Scientist: The target is an HD/PDEase domain-containing protein from Vibrio: MNNELEIKLESIAAQSMKKSDPSHDMMHVNRVVKNCKYLSRFYQNVDMDVLITAAYLHDVISYPKNSDENKDASRHAAEYASQLIREIPDFQEEKVNQLKHVIQAHSYSSQIEAMSIEAQILQDADRLDALGAIGIARCFIVGGKFASSISHPSEPNPTVHQRPLDDKNYIVDHFYKKLLKLEQKLNTEAAKEIARARVLFMQDFLTHLYEEMAI

The starting nanobody is: QVQLQESGGGLVQAGSSLRLACAATGSTFSRYIMGWYRQAPGKQRGMVAIISEYGFTNYADSVKGRFTISRDNAKNTVYLQMNSLKPEDTATYYCHADRDGYGYGGAGFEDYWGQGTQVTVSS

Computed backbone of the complex, before any changes:
Amino acid sequence: MNNELEIKLESIAAQSMKKSDPSHDMMHVNRVVKNCKYLSRFYQNVDMDVLITAAYLHDVISYPKNSDENKDASRHAAEYASQLIREIPDFQEEKVNQLKHVIQAHSYSSQIEAMSIEAQILQDADRLDALGAIGIARCFIVGGKFASSISHPSEPNPTVHQRPLDDKNYIVDHFYKKLLKLEQKLNTEAAKEIARARVLFMQDFLTHLYEEMAI
Amino acid sequence: QVQLQESGGGLVQAGSSLRLACAATGSTFSRYIMGWYRQAPGKQRGMVAIISEYGFTNYADSVKGRFTISRDNAKNTVYLQMNSLKPEDTATYYCHADRDGYGYGGAGFEDYWGQGTQVTVSS
């Protein structure tokens, strides 16, 4: 990946995301790019043009988390990314189908198996951004936008009596429903080690949270 | 700041083994991707082996199976065990600390390099 292509890709991604909250969206994109670059160093034959292009463009189409359209987001992002990249002569045209697969496969809702090392790395890089301190912060930002409560009013820790999880209304429940399980779903061993450390931090956060709630 | 000091280079015959060591001082060693790079006369400096802060490794194809990188975070030291040495392994070997490890990146971060140690393999 050359610096000129990467600068163009960052600019294209930022421009495409202006209507929502491009500083927050681009901050996520830049962290995912950084994670992809880190993970790629430990695996052979990674096509960095495909991987880093996919990382910059993977969120160019996004829908609200609770919308029905969100299941199509990765497919639409892959199609839109293929249009954007055709206007960049630096990107090799023969790699466009590979790029589309990597973007399309990165999301859970696509149900497309990540068959290439690039797709596996991007999936892991994106999931890592949901974990650790940044994952906690992002989880509460999203909950605040939907007027979710921090936790259930009388059973903040859902595991004590095994109550049904409701992560629409209770932010803490999202940890147990999804976030704390992400480590087991990663593709690469390098990403699993990072995720383990991040999950341990999140569990420690919850322990302190419950102590402050006097439960 | 990190200061890196290599040792263990020398002149050996083909088929021999050497162990390089790189001692790091002046900063938190455990947060860096550590590596060995080499440069033969008239050639560009190239990666030989890297090791993450978590112990994951990658090697140049030319040394895979013959060289092993390891680290000891308690001693702030990274090692390169070089077995079955060939004349084409002749180079100056440099220790490298990469601040673009986990949690670092972007403009303004510095890589740190050692002074280099010579390895010469005679046929």

Colleague: All structures and outcomes here are computed predictions, untested by experiment.

Scientist: Numbering each chain sequentially, the first edit is binder Tyr104 to Ser, in CDR3. The tyrosine has no stable contact with the target. Is this a neutral change for binding?

Colleague: Yes, it's predicted to be neutral, so the starting design remains the incumbent. Serine finds no lasting partner either, which probably explains it. Elsewhere, binder Tyr54 settles against target Ala197.

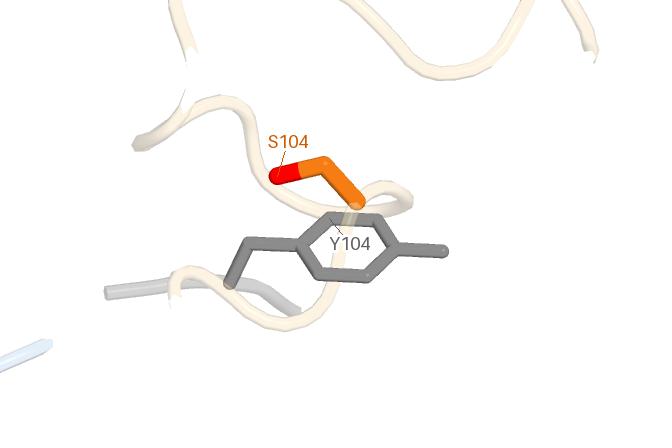
Tyr104 to Ser, with the old binder laid onto the new pose, the old side chain gray, the new orange, and no target residue (otherwise blue) near enough to draw. Here and below, any dashes link polar atoms that lie close in one sampled model; only those that persist from model to model count as bonds in the text.

Scientist: Binder Ile33, in CDR1, rests against target Tyr38, Arg41 and Phe42. Is Ile33 to Trp an improvement over the incumbent?

Colleague: No, it's a large predicted step backward. The variant has no reliable docking position, so its contacts can't be read. The indole may be too bulky for that space.

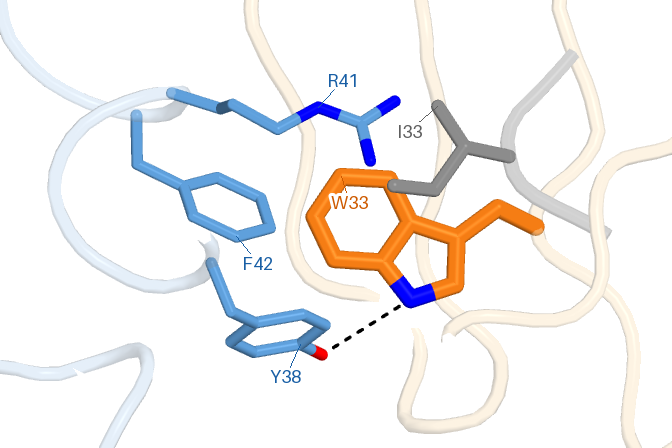
Ile33 to Trp, with target Tyr38, Arg41 and Phe42.

Scientist: Binder Asp100, in CDR3, only grazes target Tyr38. Tell me whether Asp100 to Tyr leaves binding better or worse.

Colleague: Better, by prediction, and it becomes the incumbent. The tyrosine lies against target Lys34 and Lys37, while binder Phe56 loses touch with target Glu193. A long aromatic side chain probably covers surface that aspartate can't reach.

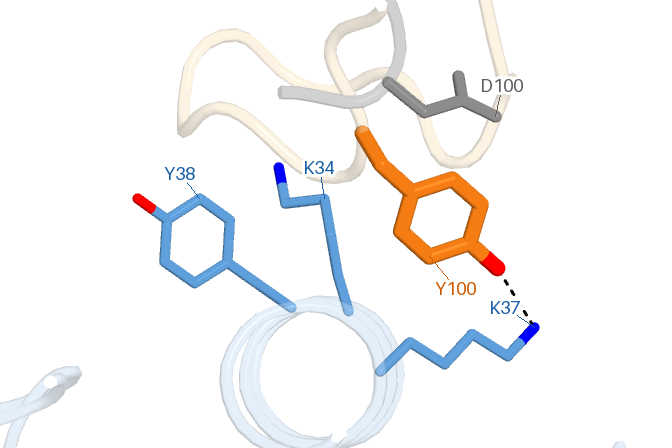
Asp100 to Tyr, with target Lys34, Lys37 and Tyr38.

Scientist: Binder Glu53, in CDR2, leans on target Tyr38 and hydrogen-bonds to it. I'm worried Glu53 to Pro might wreck binding. Should I be?

Colleague: Binding is predicted to worsen, yes, so the incumbent stays. Proline hardly reaches Tyr38 and its side chain can't hydrogen-bond, which may be the cost in this design.

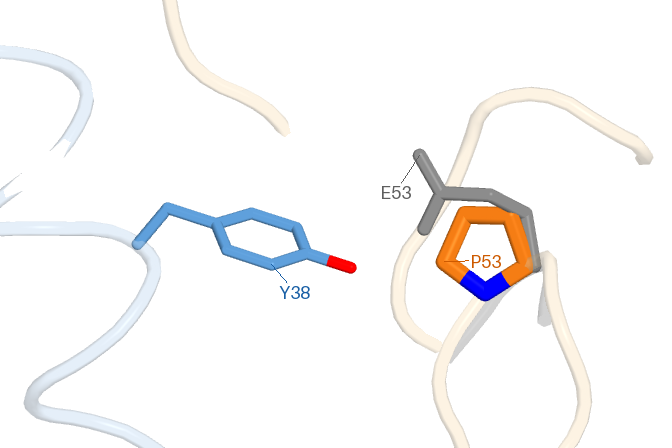
Glu53 to Pro, with target Tyr38.

Scientist: The backbone of binder Gly101 hydrogen-bonds to target Lys34. Would ordering Gly101 to Arg give me a better binder?

Colleague: No, a worse one is expected, so glycine stays. Arginine holds no steady contact, although binder Phe56 regains target Glu193. The loop may need glycine's flexibility, or the positive charge may sit poorly near Lys34.

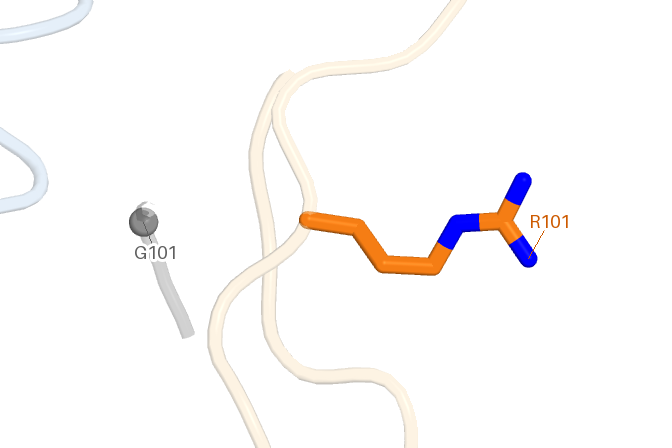
Gly101 to Arg, with the old binder laid onto the new pose and no target residue near enough to draw.

Scientist: This round combines binder Ile33 to Val, Glu53 to Pro and Phe56 to Leu. On the target, Ile33 currently touches Tyr38 and Phe42, Glu53 bonds to Tyr38, and Phe56 covers Phe42, Glu189 and Ala190. Say what they do to the interaction.

Colleague: They tighten the predicted interaction greatly, and all three carry forward. Val33 and Leu56 keep those partners, while Pro53 only brushes Tyr38. Binder Ser52 and the Leu56 backbone gain hydrogen bonds to target Glu193, and binder Tyr54 leaves target Ile194. Smaller side chains may let CDR2 seat more snugly, but this round can't assign credit. Notice that an edit that hurts alone can belong to a favorable combination.

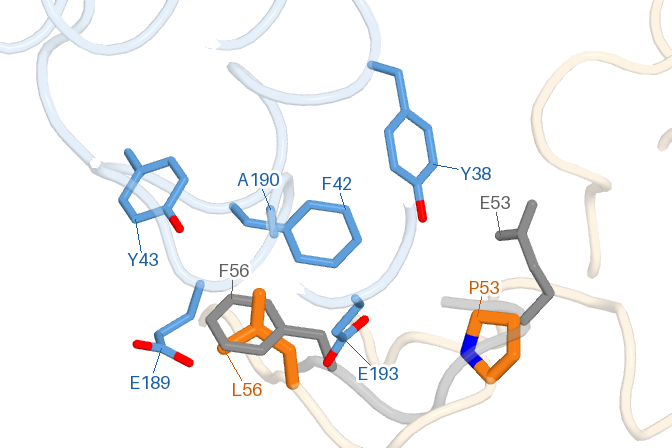
Phe56 to Leu and Glu53 to Pro, with target residues including Tyr38, Phe42 and Glu193.

Scientist: Binder Tyr54 rests against target Glu193. Is Tyr54 to Gly neutral as far as binding goes?

Colleague: No, it's predicted to be beneficial, and it joins the incumbent. The glycine backbone hydrogen-bonds to Glu193, and binder Tyr100 gains a hydrogen bond to target Arg198. Removing the ring plausibly lets the backbone approach the carboxylate.

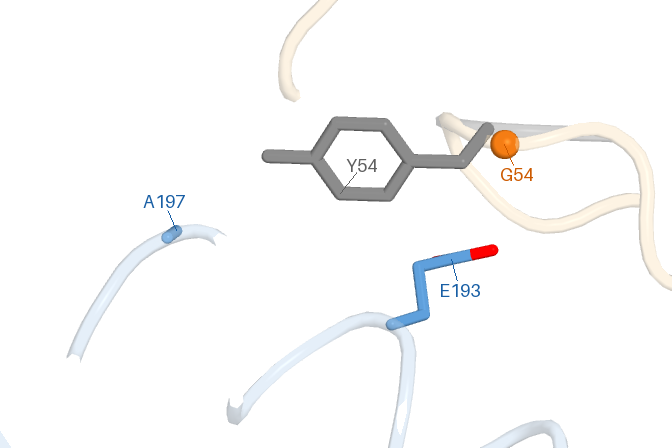
Tyr54 to Gly, with target Glu193 and Ala197.

Scientist: Binder Tyr104 now lies against target Lys34, Lys37 and Tyr38. Is Tyr104 to Gln an improvement?

Colleague: No, modelled binding is on par, so tyrosine stays. Glutamine keeps only Lys34, suggesting that the ring's other contacts add little.

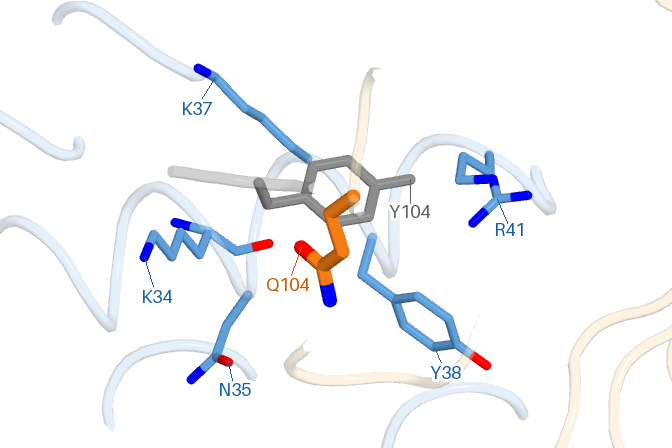
Tyr104 to Gln, with target residues including Lys34, Lys37 and Tyr38.

Scientist: Next come binder Pro53 to Ser, Gly101 to Glu and Tyr104 to Trp. The proline skims target Tyr38 and Glu193, the glycine skims target Lys34, and the tyrosine has the partners just named. Is binding better or worse?

Colleague: Worse in the prediction, so none is kept. Ser53 just reaches target Glu193, Trp104 just reaches target Lys34, and Glu101 has no stable partner. Binder Tyr100 also loses its hold on target Asn35, Ile194 and Arg198. A disturbed CDR3 could explain it, though no single edit can be blamed.

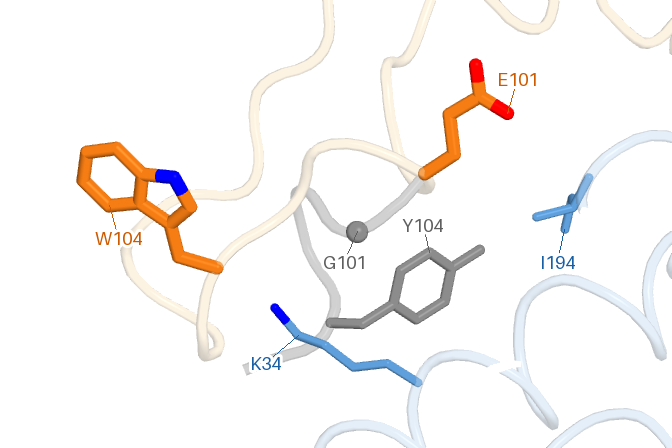
Tyr104 to Trp and Gly101 to Glu, with the old binder laid onto the new pose beside target Lys34 and Ile194.

Scientist: Binder Asp98 forms a salt bridge with target Arg41. Should I worry about Asp98 to Ile?

Colleague: Yes, binding is predicted to worsen sharply, and aspartate stays. Isoleucine scarcely meets Arg41, and binder Tyr100 loses its bond to target Arg198. The likely cost is leaving Arg41 without its countercharge.

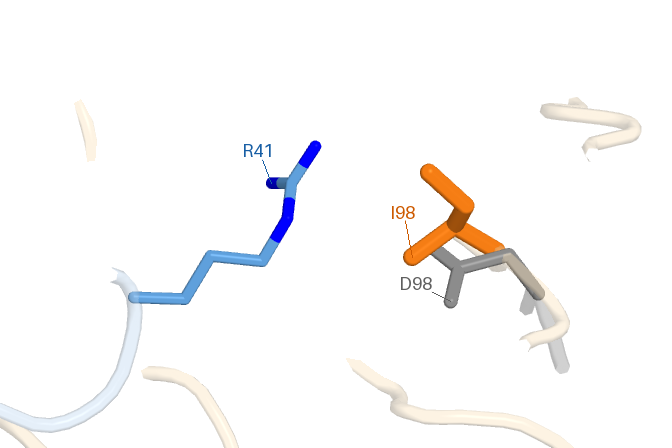
Asp98 to Ile, with target Arg41.

Scientist: Binder Pro53 makes only glancing contact with target Tyr38 and Glu193. Would ordering Pro53 to His get me a better binder?

Colleague: No, a worse one by prediction, so proline stays. Histidine does sit against Glu193, so the contacts don't explain the loss.

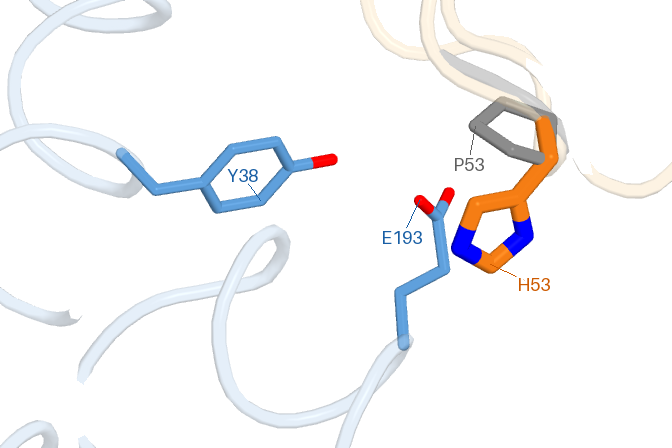
Pro53 to His, with target Tyr38 and Glu193.

Scientist: Binder Leu56 nestles against target Phe42, Glu189 and Ala190. Say what Leu56 to Phe does to the interaction.

Colleague: It loosens the modelled interaction, so leucine stays. Phenylalanine keeps those partners and adds target Tyr43, but an aliphatic side chain seems to fit better than a flat ring. This lone reversal suggests that leucine contributes to the earlier combined gain.

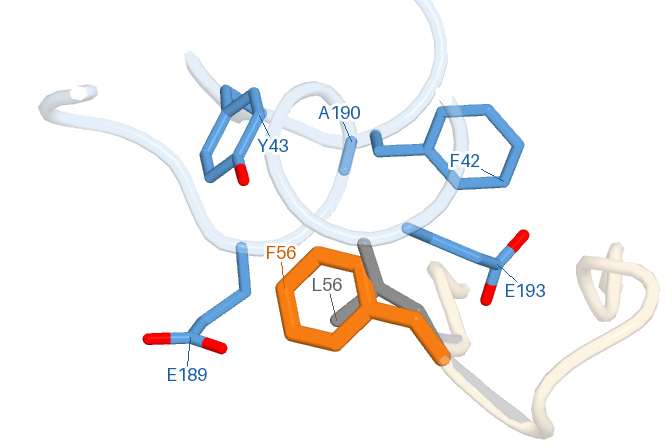
Leu56 to Phe, with target residues including Phe42, Tyr43, Glu189 and Ala190.

Scientist: Now take binder Val33 to Met, Ser52 to Tyr and Leu56 to Trp. All three old residues touch target Phe42. The valine also meets target Tyr38, the serine bonds to Glu193, and the leucine meets Glu189 and Ala190. Is the combination neutral?

Colleague: No, it's predicted to be highly detrimental and is dropped. No trustworthy bound arrangement emerges. Enlarging all three probably overcrowds Phe42, though their effects can't be separated.

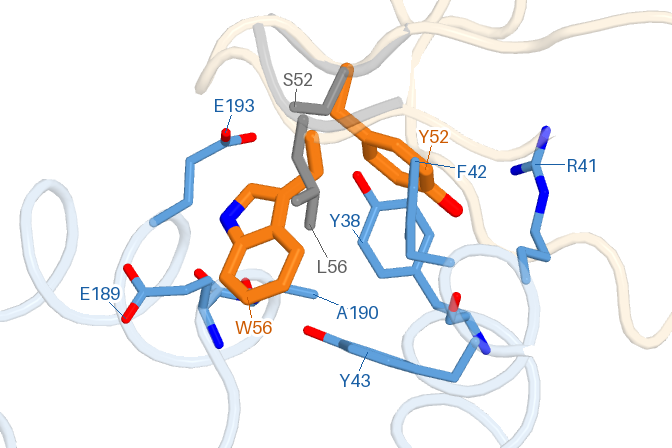
Leu56 to Trp and Ser52 to Tyr, with the variant laid onto the earlier pose beside target residues including Tyr38, Phe42 and Glu193.

Scientist: With binder Leu56 still on target Phe42, Glu189 and Ala190, is Leu56 to Ile an improvement?

Colleague: No, computed binding is on par, and the incumbent stands. Isoleucine keeps those contacts and adds target Glu193. The patch apparently accepts either branched shape at this size.

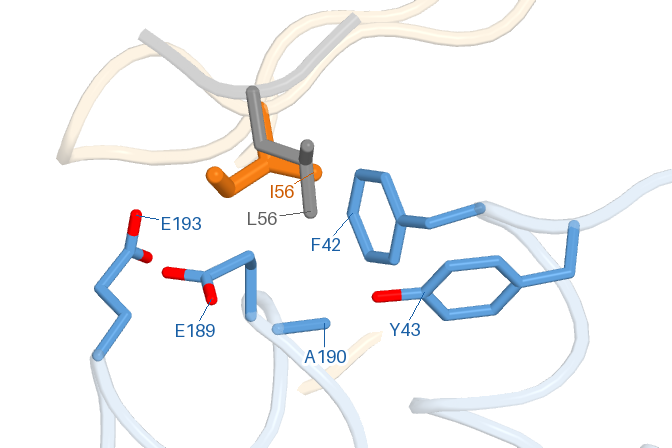
Leu56 to Ile, with target residues including Phe42, Glu189, Ala190 and Glu193.

Scientist: This round has binder Leu56 to Tyr, Asp98 to Trp and Tyr100 to Trp. The leucine covers that same patch and the aspartate pairs with target Arg41. Tyr100 hydrogen-bonds to target Asn35 and Arg198 while lying on Tyr38 and Ile194. Tell me whether binding ends up better or worse.

Colleague: Worse, as modelled, so none carries forward. Tyr56 keeps the patch and hydrogen-bonds to target Tyr43 and, through its backbone, Glu193. Trp98 covers target Tyr38, Arg41 and Phe42, while Trp100 meets only target Lys34.

The whole binder shifts: its Met47 reaches target Gln44, its Phe109 reaches target Lys37, and its Ile50 leaves target Arg41. Binder Asn58 stops packing against target Phe42 and moves its hydrogen bond from the Arg41 backbone to that of Phe42. The new contacts probably can't repay the lost salt bridge and Tyr100 bonds.

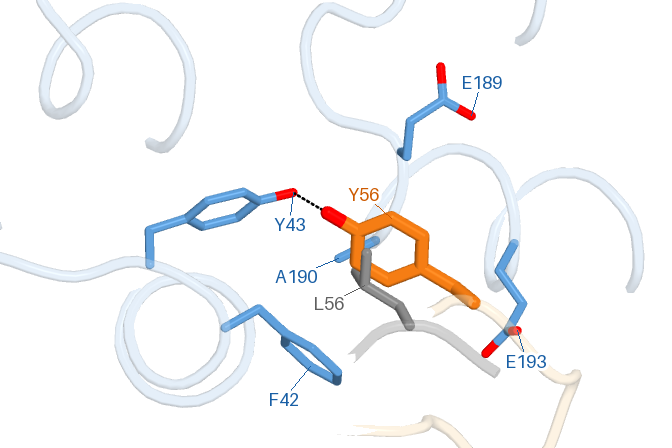
Leu56 to Tyr, with target residues including Phe42, Tyr43 and Glu193.

Scientist: Binder Tyr104 still touches target Lys34, Lys37 and Tyr38. I'm worried Tyr104 to Trp on its own might wreck binding. Should I be?

Colleague: No, it seems to leave predicted binding alone, and the incumbent stays. Tryptophan makes no lasting contact, again suggesting that this position contributes little. The earlier loss involving Trp104 therefore more likely comes from Ser53, Glu101 or the combination.

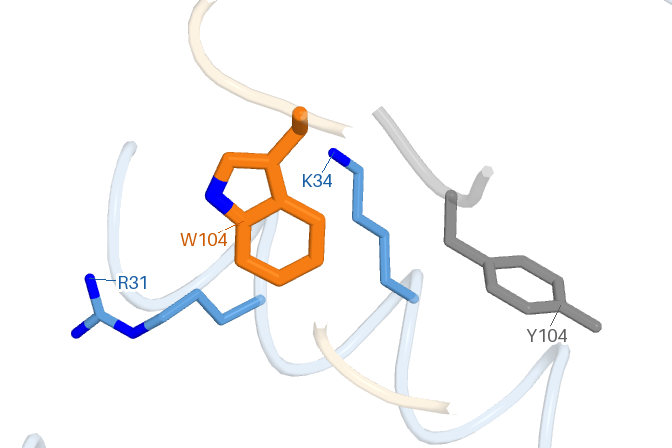
Tyr104 to Trp, with the old binder laid onto the new pose beside target Arg31 and Lys34.

Scientist: Binder Val33 sits against target Tyr38 and Phe42. Would ordering Val33 to Leu give me a better binder?

Colleague: No, it's expected to be worse, so valine stays. Leucine touches both rings and binder Tyr37 gains a hydrogen bond to target Arg41, but binder Tyr100 loses its bond to target Arg198. The longer side chain may nudge the interface out of register.

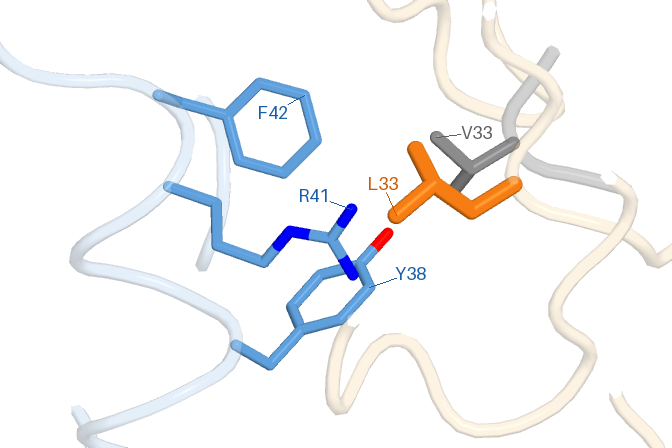
Val33 to Leu, with target Tyr38, Arg41 and Phe42.

Scientist: Which design comes out best overall?

Colleague: The one carrying Ile33 to Val, Glu53 to Pro, Tyr54 to Gly, Phe56 to Leu and Asp100 to Tyr. It's predicted to bind far better than the start, with a confidently modelled interface: QVQLQESGGGLVQAGSSLRLACAATGSTFSRYVMGWYRQAPGKQRGMVAIISPGGLTNYADSVKGRFTISRDNAKNTVYLQMNSLKPEDTATYYCHADRYGYGYGGAGFEDYWGQGTQVTVSS

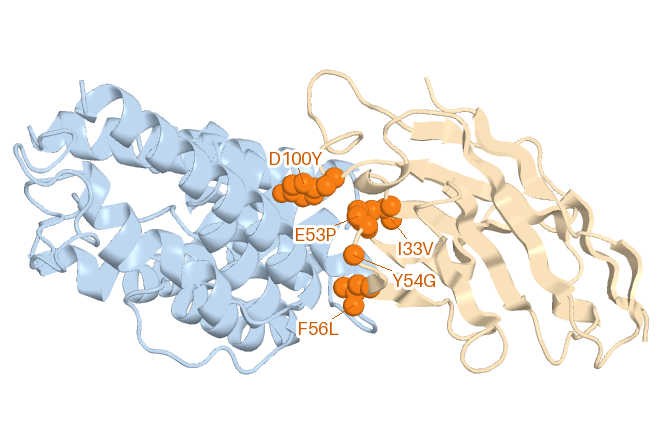
The final complex, with the target pale blue, the binder pale orange and side chains that differ from the start as orange spheres.

Scientist: So what does this target want from a binder?

Colleague: The predictions favor compact aliphatic side chains around the target's helical Tyr38 and Phe42: valine at binder position 33 and leucine or isoleucine at 56, alongside Ile50.

Around that core they favor polar partners. Binder Asp98 pairs with target Arg41, and binder Ser52 and the Gly54 backbone bond to target Glu193. Tyrosine at binder position 100 both covers target Tyr38 and Ile194 and bonds to Asn35 and Arg198. Binder Asn58 and the Tyr59 backbone hold target Gln44, though no edit tests them.

Binder position 104 tolerates varied side chains, while glycine is preferred at 101, and proline beats histidine at 53 in the later design. The predictions argue against adding bulk at 33, putting a ring at 56, crowding target Phe42 or giving up the salt bridge, even when a larger residue touches more of the target.